# Redesigning a nanobody against a BlaI/MecI/CopY family regulator

The target was a BlaI/MecI/CopY family transcriptional regulator from Enterococcus sp. HY326.

Target sequence: MDRLTKRERQILEVFWRTNQPLSIADVIEQDPDLNKNTVAAVVKKLFVNNLLEIGGIGYNKTALTRQYLPTISEEQFIAQEMSQDSLSKLVTNFIDTTKDMESLNELEKQILERKKLIKKDRN

Starting nanobody, numbered sequentially: QVQLVESGGGSVQAGGSLRLSCAASGQTLKKFLVGWFRQAPGKEREGVAALIAAYRITYYADSVKGRFTVSLDNAKNTVYLQMNSLKPEDTALYYCAAAKRARRSQLSADVYEYWGQGTQVTVSA

Backbone model:
Amino acid sequence: MDRLTKRERQILEVFWRTNQPLSIADVIEQDPDLNKNTVAAVVKKLFVNNLLEIGGIGYNKTALTRQYLPTISEEQFIAQEMSQDSLSKLVTNFIDTTKDMESLNELEKQILERKKLIKKDRN
Amino acid sequence: QVQLVESGGGSVQAGGSLRLSCAASGQTLKKFLVGWFRQAPGKEREGVAALIAAYRITYYADSVKGRFTVSLDNAKNTVYLQMNSLKPEDTALYYCAAAKRARRSQLSADVYEYWGQGTQVTVSA
């Protein structure tokens, strides 16, 4: 799992926006577009995969409930994401604008070789 | 239980490169926070790099940003630290560390539960 899904990012943005420990109920209150089952599943996944930590314990009516904090800052995430996006945009622009067929053929060869290496290492 | 074994340390001249490896056994690292730390003689242990493995999100100390790269090979259950443009001040014993639960202080040693024995990196002028 190498990328945040759109929903995972949406929920992390709620945490970054509030800058305080939030329960699942708090997240839903901040972003009414989100249904409870989706928020619960995503928060659990983010916690298990180390993008959220326990930030406190609160109450939901009569039951104790976990409150979460993000383990990375929005600035840290955006900086890493922007670098990747910027690089992707530069590569895309080069491909779209180059008139040098030989450069395109060489790039294609390198992409294919890299994919073969990645596939071999995974197996 | 996770066991971590570092390798790839050695001596290199300033400007050179080394790649450290941290092989893990016992559990896969794919749901861990993994970090690299270093300690020079007479200094405090300091965080160098960290990786939230599930999302491959990286964090670097300012002193190594742009020169060092952390990566994970899930198939080999191994984390790497590629160290480029090495300086004499990078000379230290380098440790691999892992934690099952990440916290905001990814470069703080207090967060980490499992530690390797370390591998020496020596950078000569």

Every structure and binding effect described here was predicted by a computer model, not measured.

## R103Y

R103Y, in CDR3, was predicted to diminish binding. The arginine had rested against E53 on a target strand, and with tyrosine the model found no convincing complex. Losing a positive charge beside that glutamate may have been the cost. The starting design remained the current lead.

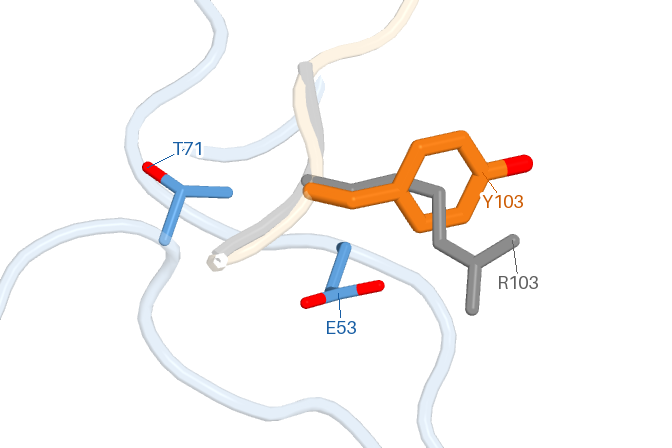
R103Y laid onto the earlier pose near target E53 and T71, with the old side chain gray, the new one orange and target residues blue. These views use one predicted model apiece and draw its polar contacts as dashes; only those that persist from model to model count as bonds in the text.

## K31T

Predicted binding got a boost from K31T, in CDR1, and this mutant became the current lead. Threonine kept lysine's backbone hydrogen bond to the target's N50. Elsewhere, binder R101 gained a hydrogen bond to the backbone of target F47, while binder T58 lost one to target Q76. The shorter side chain may have let neighboring loops settle differently.

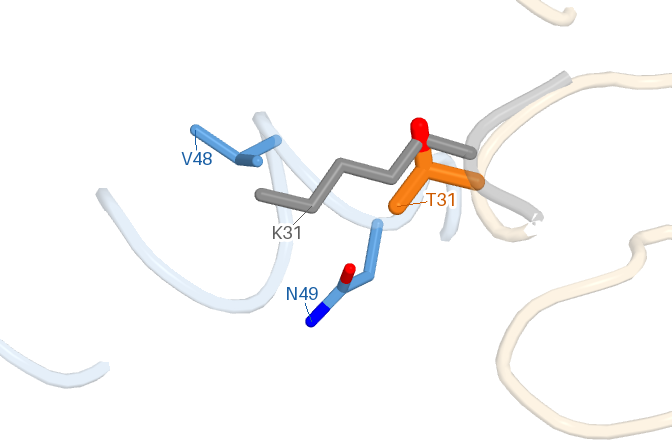
K31T near target V48 and N49, with the old binder laid onto the new pose.

## Y55F/A99S

Y55F/A99S was predicted to diminish binding sharply. In CDR2, Y55 had nestled among target M1, R3, L4, N49 and L51, while A99 in CDR3 had no steady contact. The mutant could not be placed reliably, leaving it unclear whether the lost tyrosine hydroxyl or the added serine hydroxyl mattered.

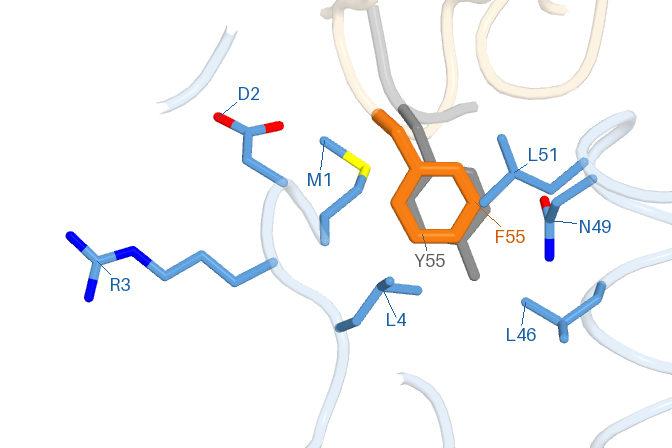
Y55F beside target M1 to L4, L46, N49 and L51.

## T31H/K100Y

Pairing T31H with K100Y diminished predicted binding. Both original residues, in CDR1 and CDR3 respectively, had hydrogen-bonded through their backbones to target N50. Two new rings might have crowded that shared site, though the mutant's position was too uncertain to tell.

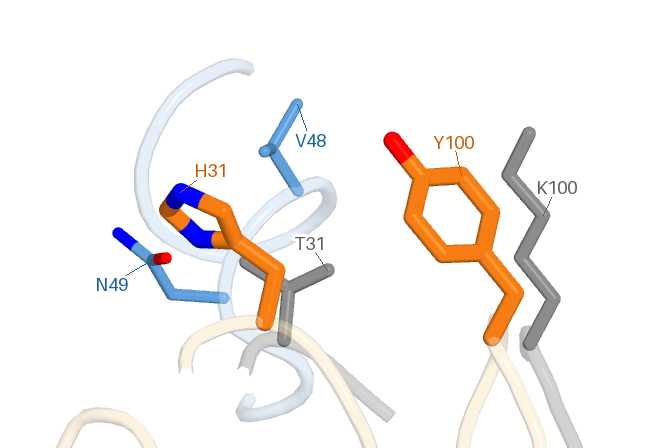
T31H/K100Y near target V48 and N49.

## T31K/F32L/E113D

T31K/F32L/E113D was predicted to diminish binding greatly, and gave no dependable complex. It restored the less favored lysine at 31, replaced a CDR1 ring that only grazed target N50, and shortened a CDR3 residue with no steady contact. The starting design had docked with K31, so the other changes probably contributed.

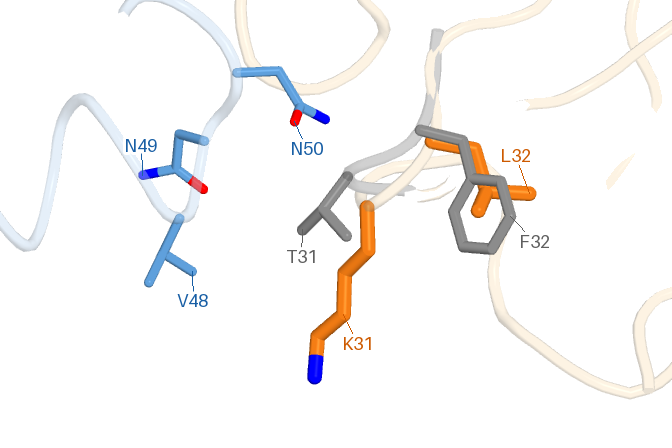
T31K/F32L near target V48, N49 and N50.

## I52S/Y55W

With I52S/Y55W, predicted binding was much diminished and the docking became uncertain. Binder I52 had lain against target N50 and L51, and Y55 had also touched L51. Serine removed nonpolar surface while tryptophan added bulk, and either could have spoiled CDR2's fit.

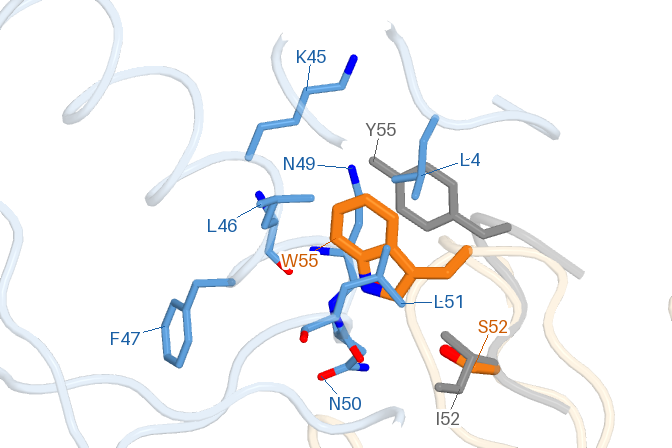
I52S/Y55W laid onto the earlier pose near target L4, K45 to F47 and N49 to L51.

## Y55L/T58H

The CDR2 changes Y55L/T58H were predicted to diminish binding severely. Leucine replaced the ring lying against the target's N-terminus, and histidine replaced a threonine that had hydrogen-bonded to target Q80 through both backbone and side chain. No trustworthy arrangement emerged, and the two effects could not be separated. The K31T mutant stayed the current lead.

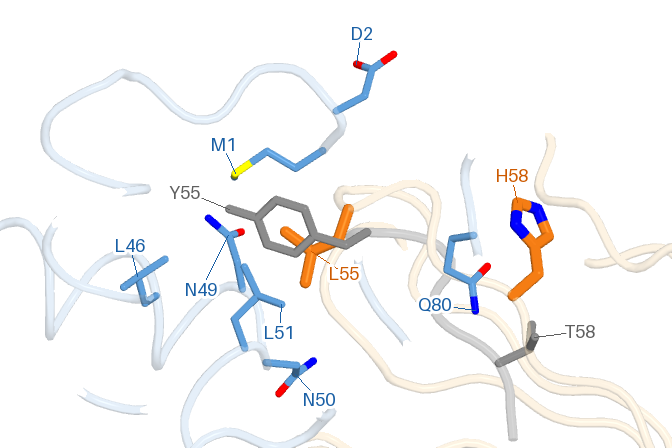
Y55L/T58H near target M1, D2, L46, N49 to L51 and Q80.

## F32W/Y55L/K100E

F32W/Y55L/K100E was predicted to boost binding, and all three changes were carried forward. L55 kept tyrosine's contacts with target M1, R3, L4 and L51, exchanged N49 for F77, and formed a backbone-to-backbone hydrogen bond with M1. W32 still only brushed target N50, and E100 kept the backbone bond to it despite the reversed charge.

Nearby, binder A54 reached target M1, and the backbones of binder R56 and T58 bonded to target Q80 and Q76 respectively, although binder I52 lost touch with L51. Leucine plausibly suited this largely nonpolar patch, but no change could be credited alone. Its acceptance here suggested that the previous mutant had suffered from T58H, or from lacking these partner changes.

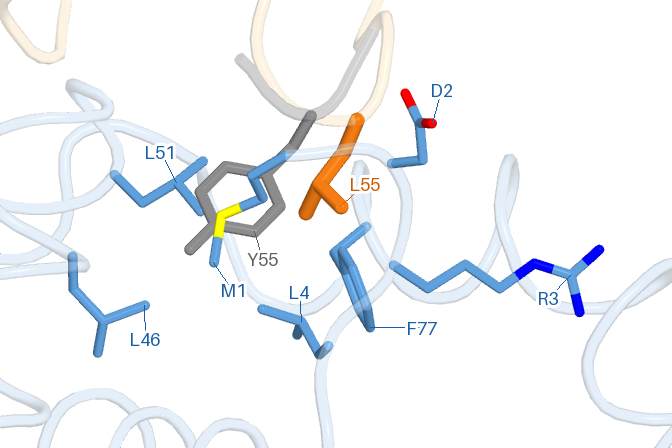
Y55L among target M1 to L4, L46, L51 and F77.

## E100L/R104Q

Predicted binding was heavily diminished by E100L/R104Q, and the model could not settle on a complex. These CDR3 residues had made backbone hydrogen bonds to target N50 and E53 respectively, with R104 also touching T71. Such bonds need no particular side chain, so the loss may have reflected altered loop shape or the removal of two charges.

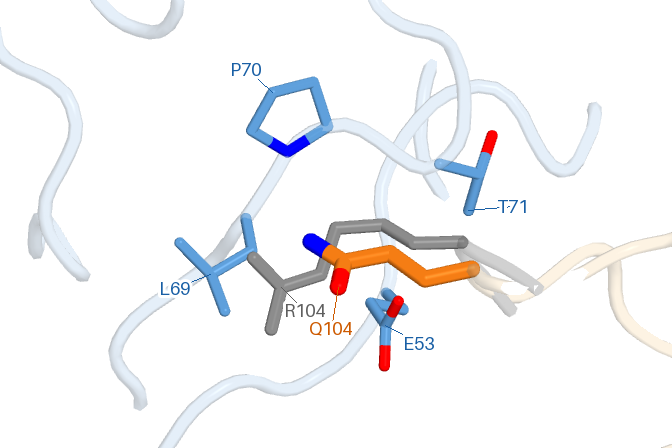
R104Q laid onto the earlier pose near target E53, L69, P70 and T71.

## Q106K/D110S

Q106K/D110S, both in CDR3, boosted predicted binding and gave the next current lead. Lysine retained glutamine's hydrogen bond to the backbone of target T71, neither residue at 110 had a steady contact, and binder R103 slipped away from target E53. The contacts did not explain the gain, though an amine is a good donor to a backbone carbonyl.

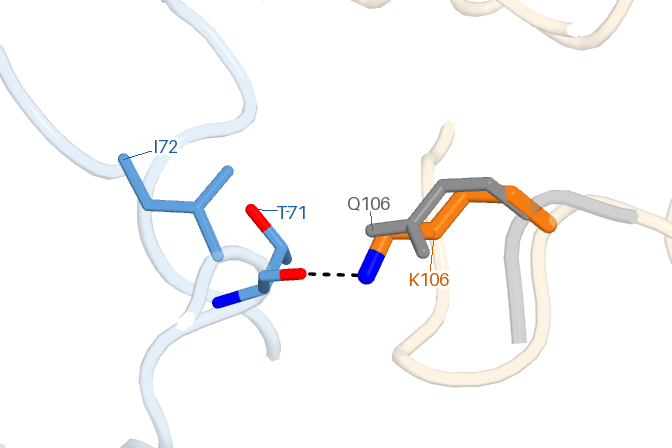
Q106K beside target T71 and I72.

## R101Q/R104K

R101Q/R104K was predicted to diminish binding. Glutamine still leaned on target F47 but lost arginine's hydrogen bonds to that residue's backbone and to N50. K104 hardly reached target E53, where R104 had made a backbone bond. Arginine's length and multiple donors seemed useful here, although the changes were not tested separately.

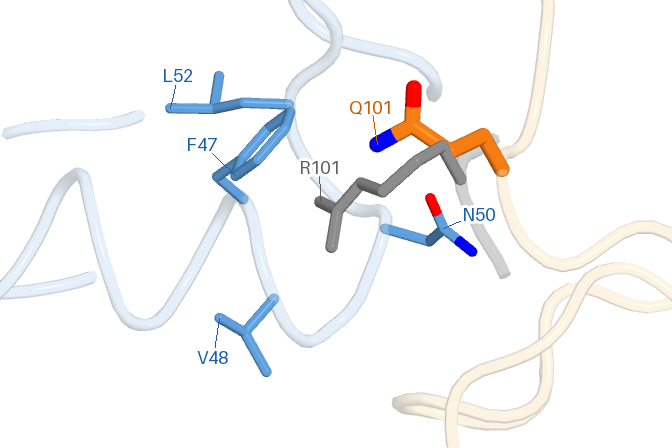
R101Q near target F47, V48, N50 and L52.

## A102P

On its own, A102P greatly diminished predicted binding, leaving no credible docking. This CDR3 alanine had sat against target N50 and T71, with a backbone hydrogen bond to N50. Proline lacks the amide hydrogen and restricts the backbone, so it probably broke that bond or bent the loop.

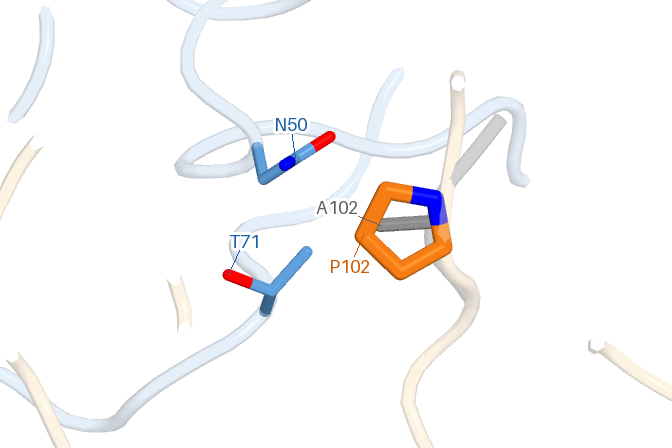
A102P beside target N50 and T71.

## L107F/S108P

L107F/S108P was predicted to boost binding, and the mutant took over as the current lead. Neither CDR3 position touched the target steadily, before or after, so contacts offered no explanation. Proline might have stiffened the loop, or phenylalanine might have improved packing within the nanobody.

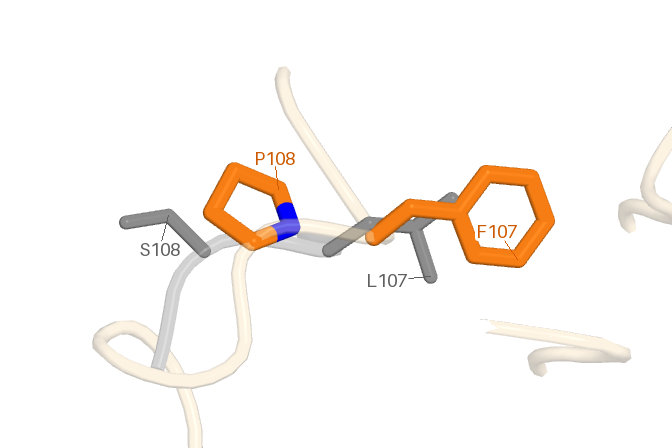
L107F/S108P, with no target residue close enough to be drawn.

## T31V/R101H/R103E

For T31V/R101H/R103E, predicted binding was strongly diminished and no reliable complex formed. T31 had touched target N49 and bonded to N50, R101 had bonded to the backbones of target F47 and V48, and R103 was again resting on target E53. Valine's missing hydroxyl, histidine's shorter reach or repulsion between two glutamates could each have contributed.

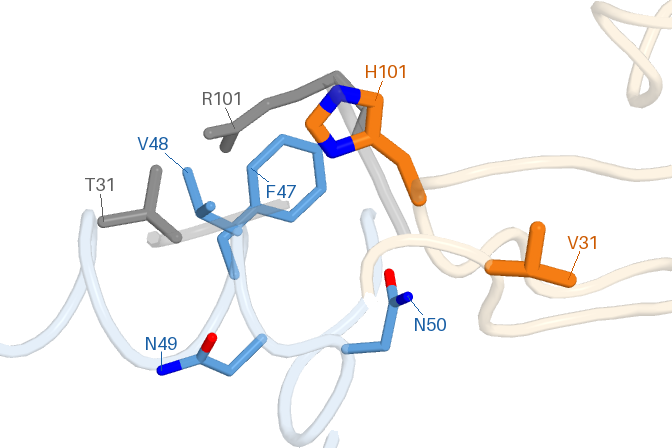
T31V/R101H near target F47, V48, N49 and N50.

## R56V/E100D/A102P

R56V/E100D/A102P was predicted to diminish binding by a wide margin, and its placement was uncertain. Binder R56 had made a backbone hydrogen bond to target Q80, as E100 and A102 had to N50. A102P had been very damaging alone and could have accounted for the loss, so little was learned about the other two changes.

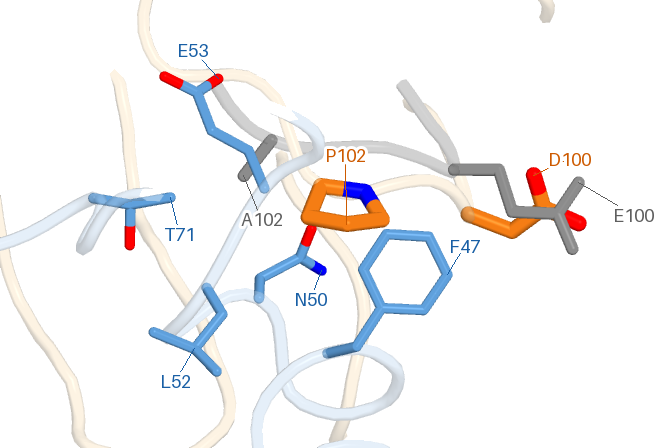
E100D/A102P near target F47, N50, L52, E53 and T71.

## What this target wants from a binder

The best design carried K31T/F32W/Y55L/K100E/Q106K/D110S/L107F/S108P. It was predicted to bind far better than the start, with moderate confidence in its interface.

Its sequence was: QVQLVESGGGSVQAGGSLRLSCAASGQTLKTWLVGWFRQAPGKEREGVAALIAALRITYYADSVKGRFTVSLDNAKNTVYLQMNSLKPEDTALYYCAAAERARRSKFPASVYEYWGQGTQVTVSA

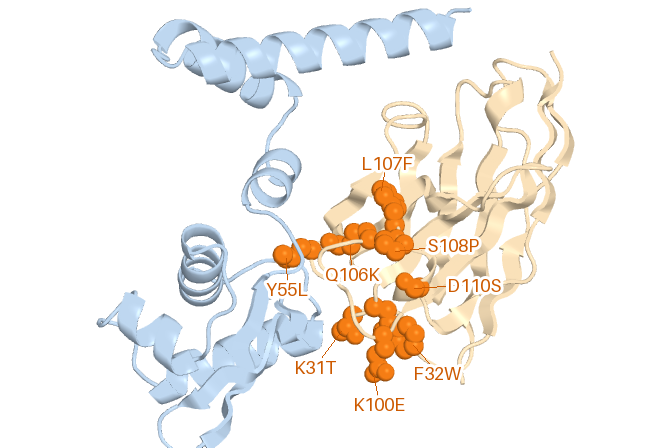
The final complex, with the target pale blue, the binder pale orange and side chains that differ from the start as orange spheres.

The predictions favored an interface centered on target N50, held by backbone hydrogen bonds from binder positions 31, 100 and 102. Threonine was preferred to lysine at 31, and the small alanine to proline at 102. Position 100 accommodated lysine or glutamate.

In CDR2, the favored design placed leucine at 55 against the target's N-terminus, L51 and F77, while R56 through Y59 lay along the helix bearing Q76 and Q80. In CDR3, it kept long, positively charged side chains: R101 at the backbone of target F47 and V48, R103 and R104 beside E53, and K106 at the backbone of T71. Framework K65 and K87 also reached target R114 and D121, but neither was varied.

The predictions argued most clearly against proline at 102 and tyrosine at 103. Replacing R101, R104 or T58, shrinking I52, or putting other rings at 55 also looked unfavorable, though those changes were only tried in combinations.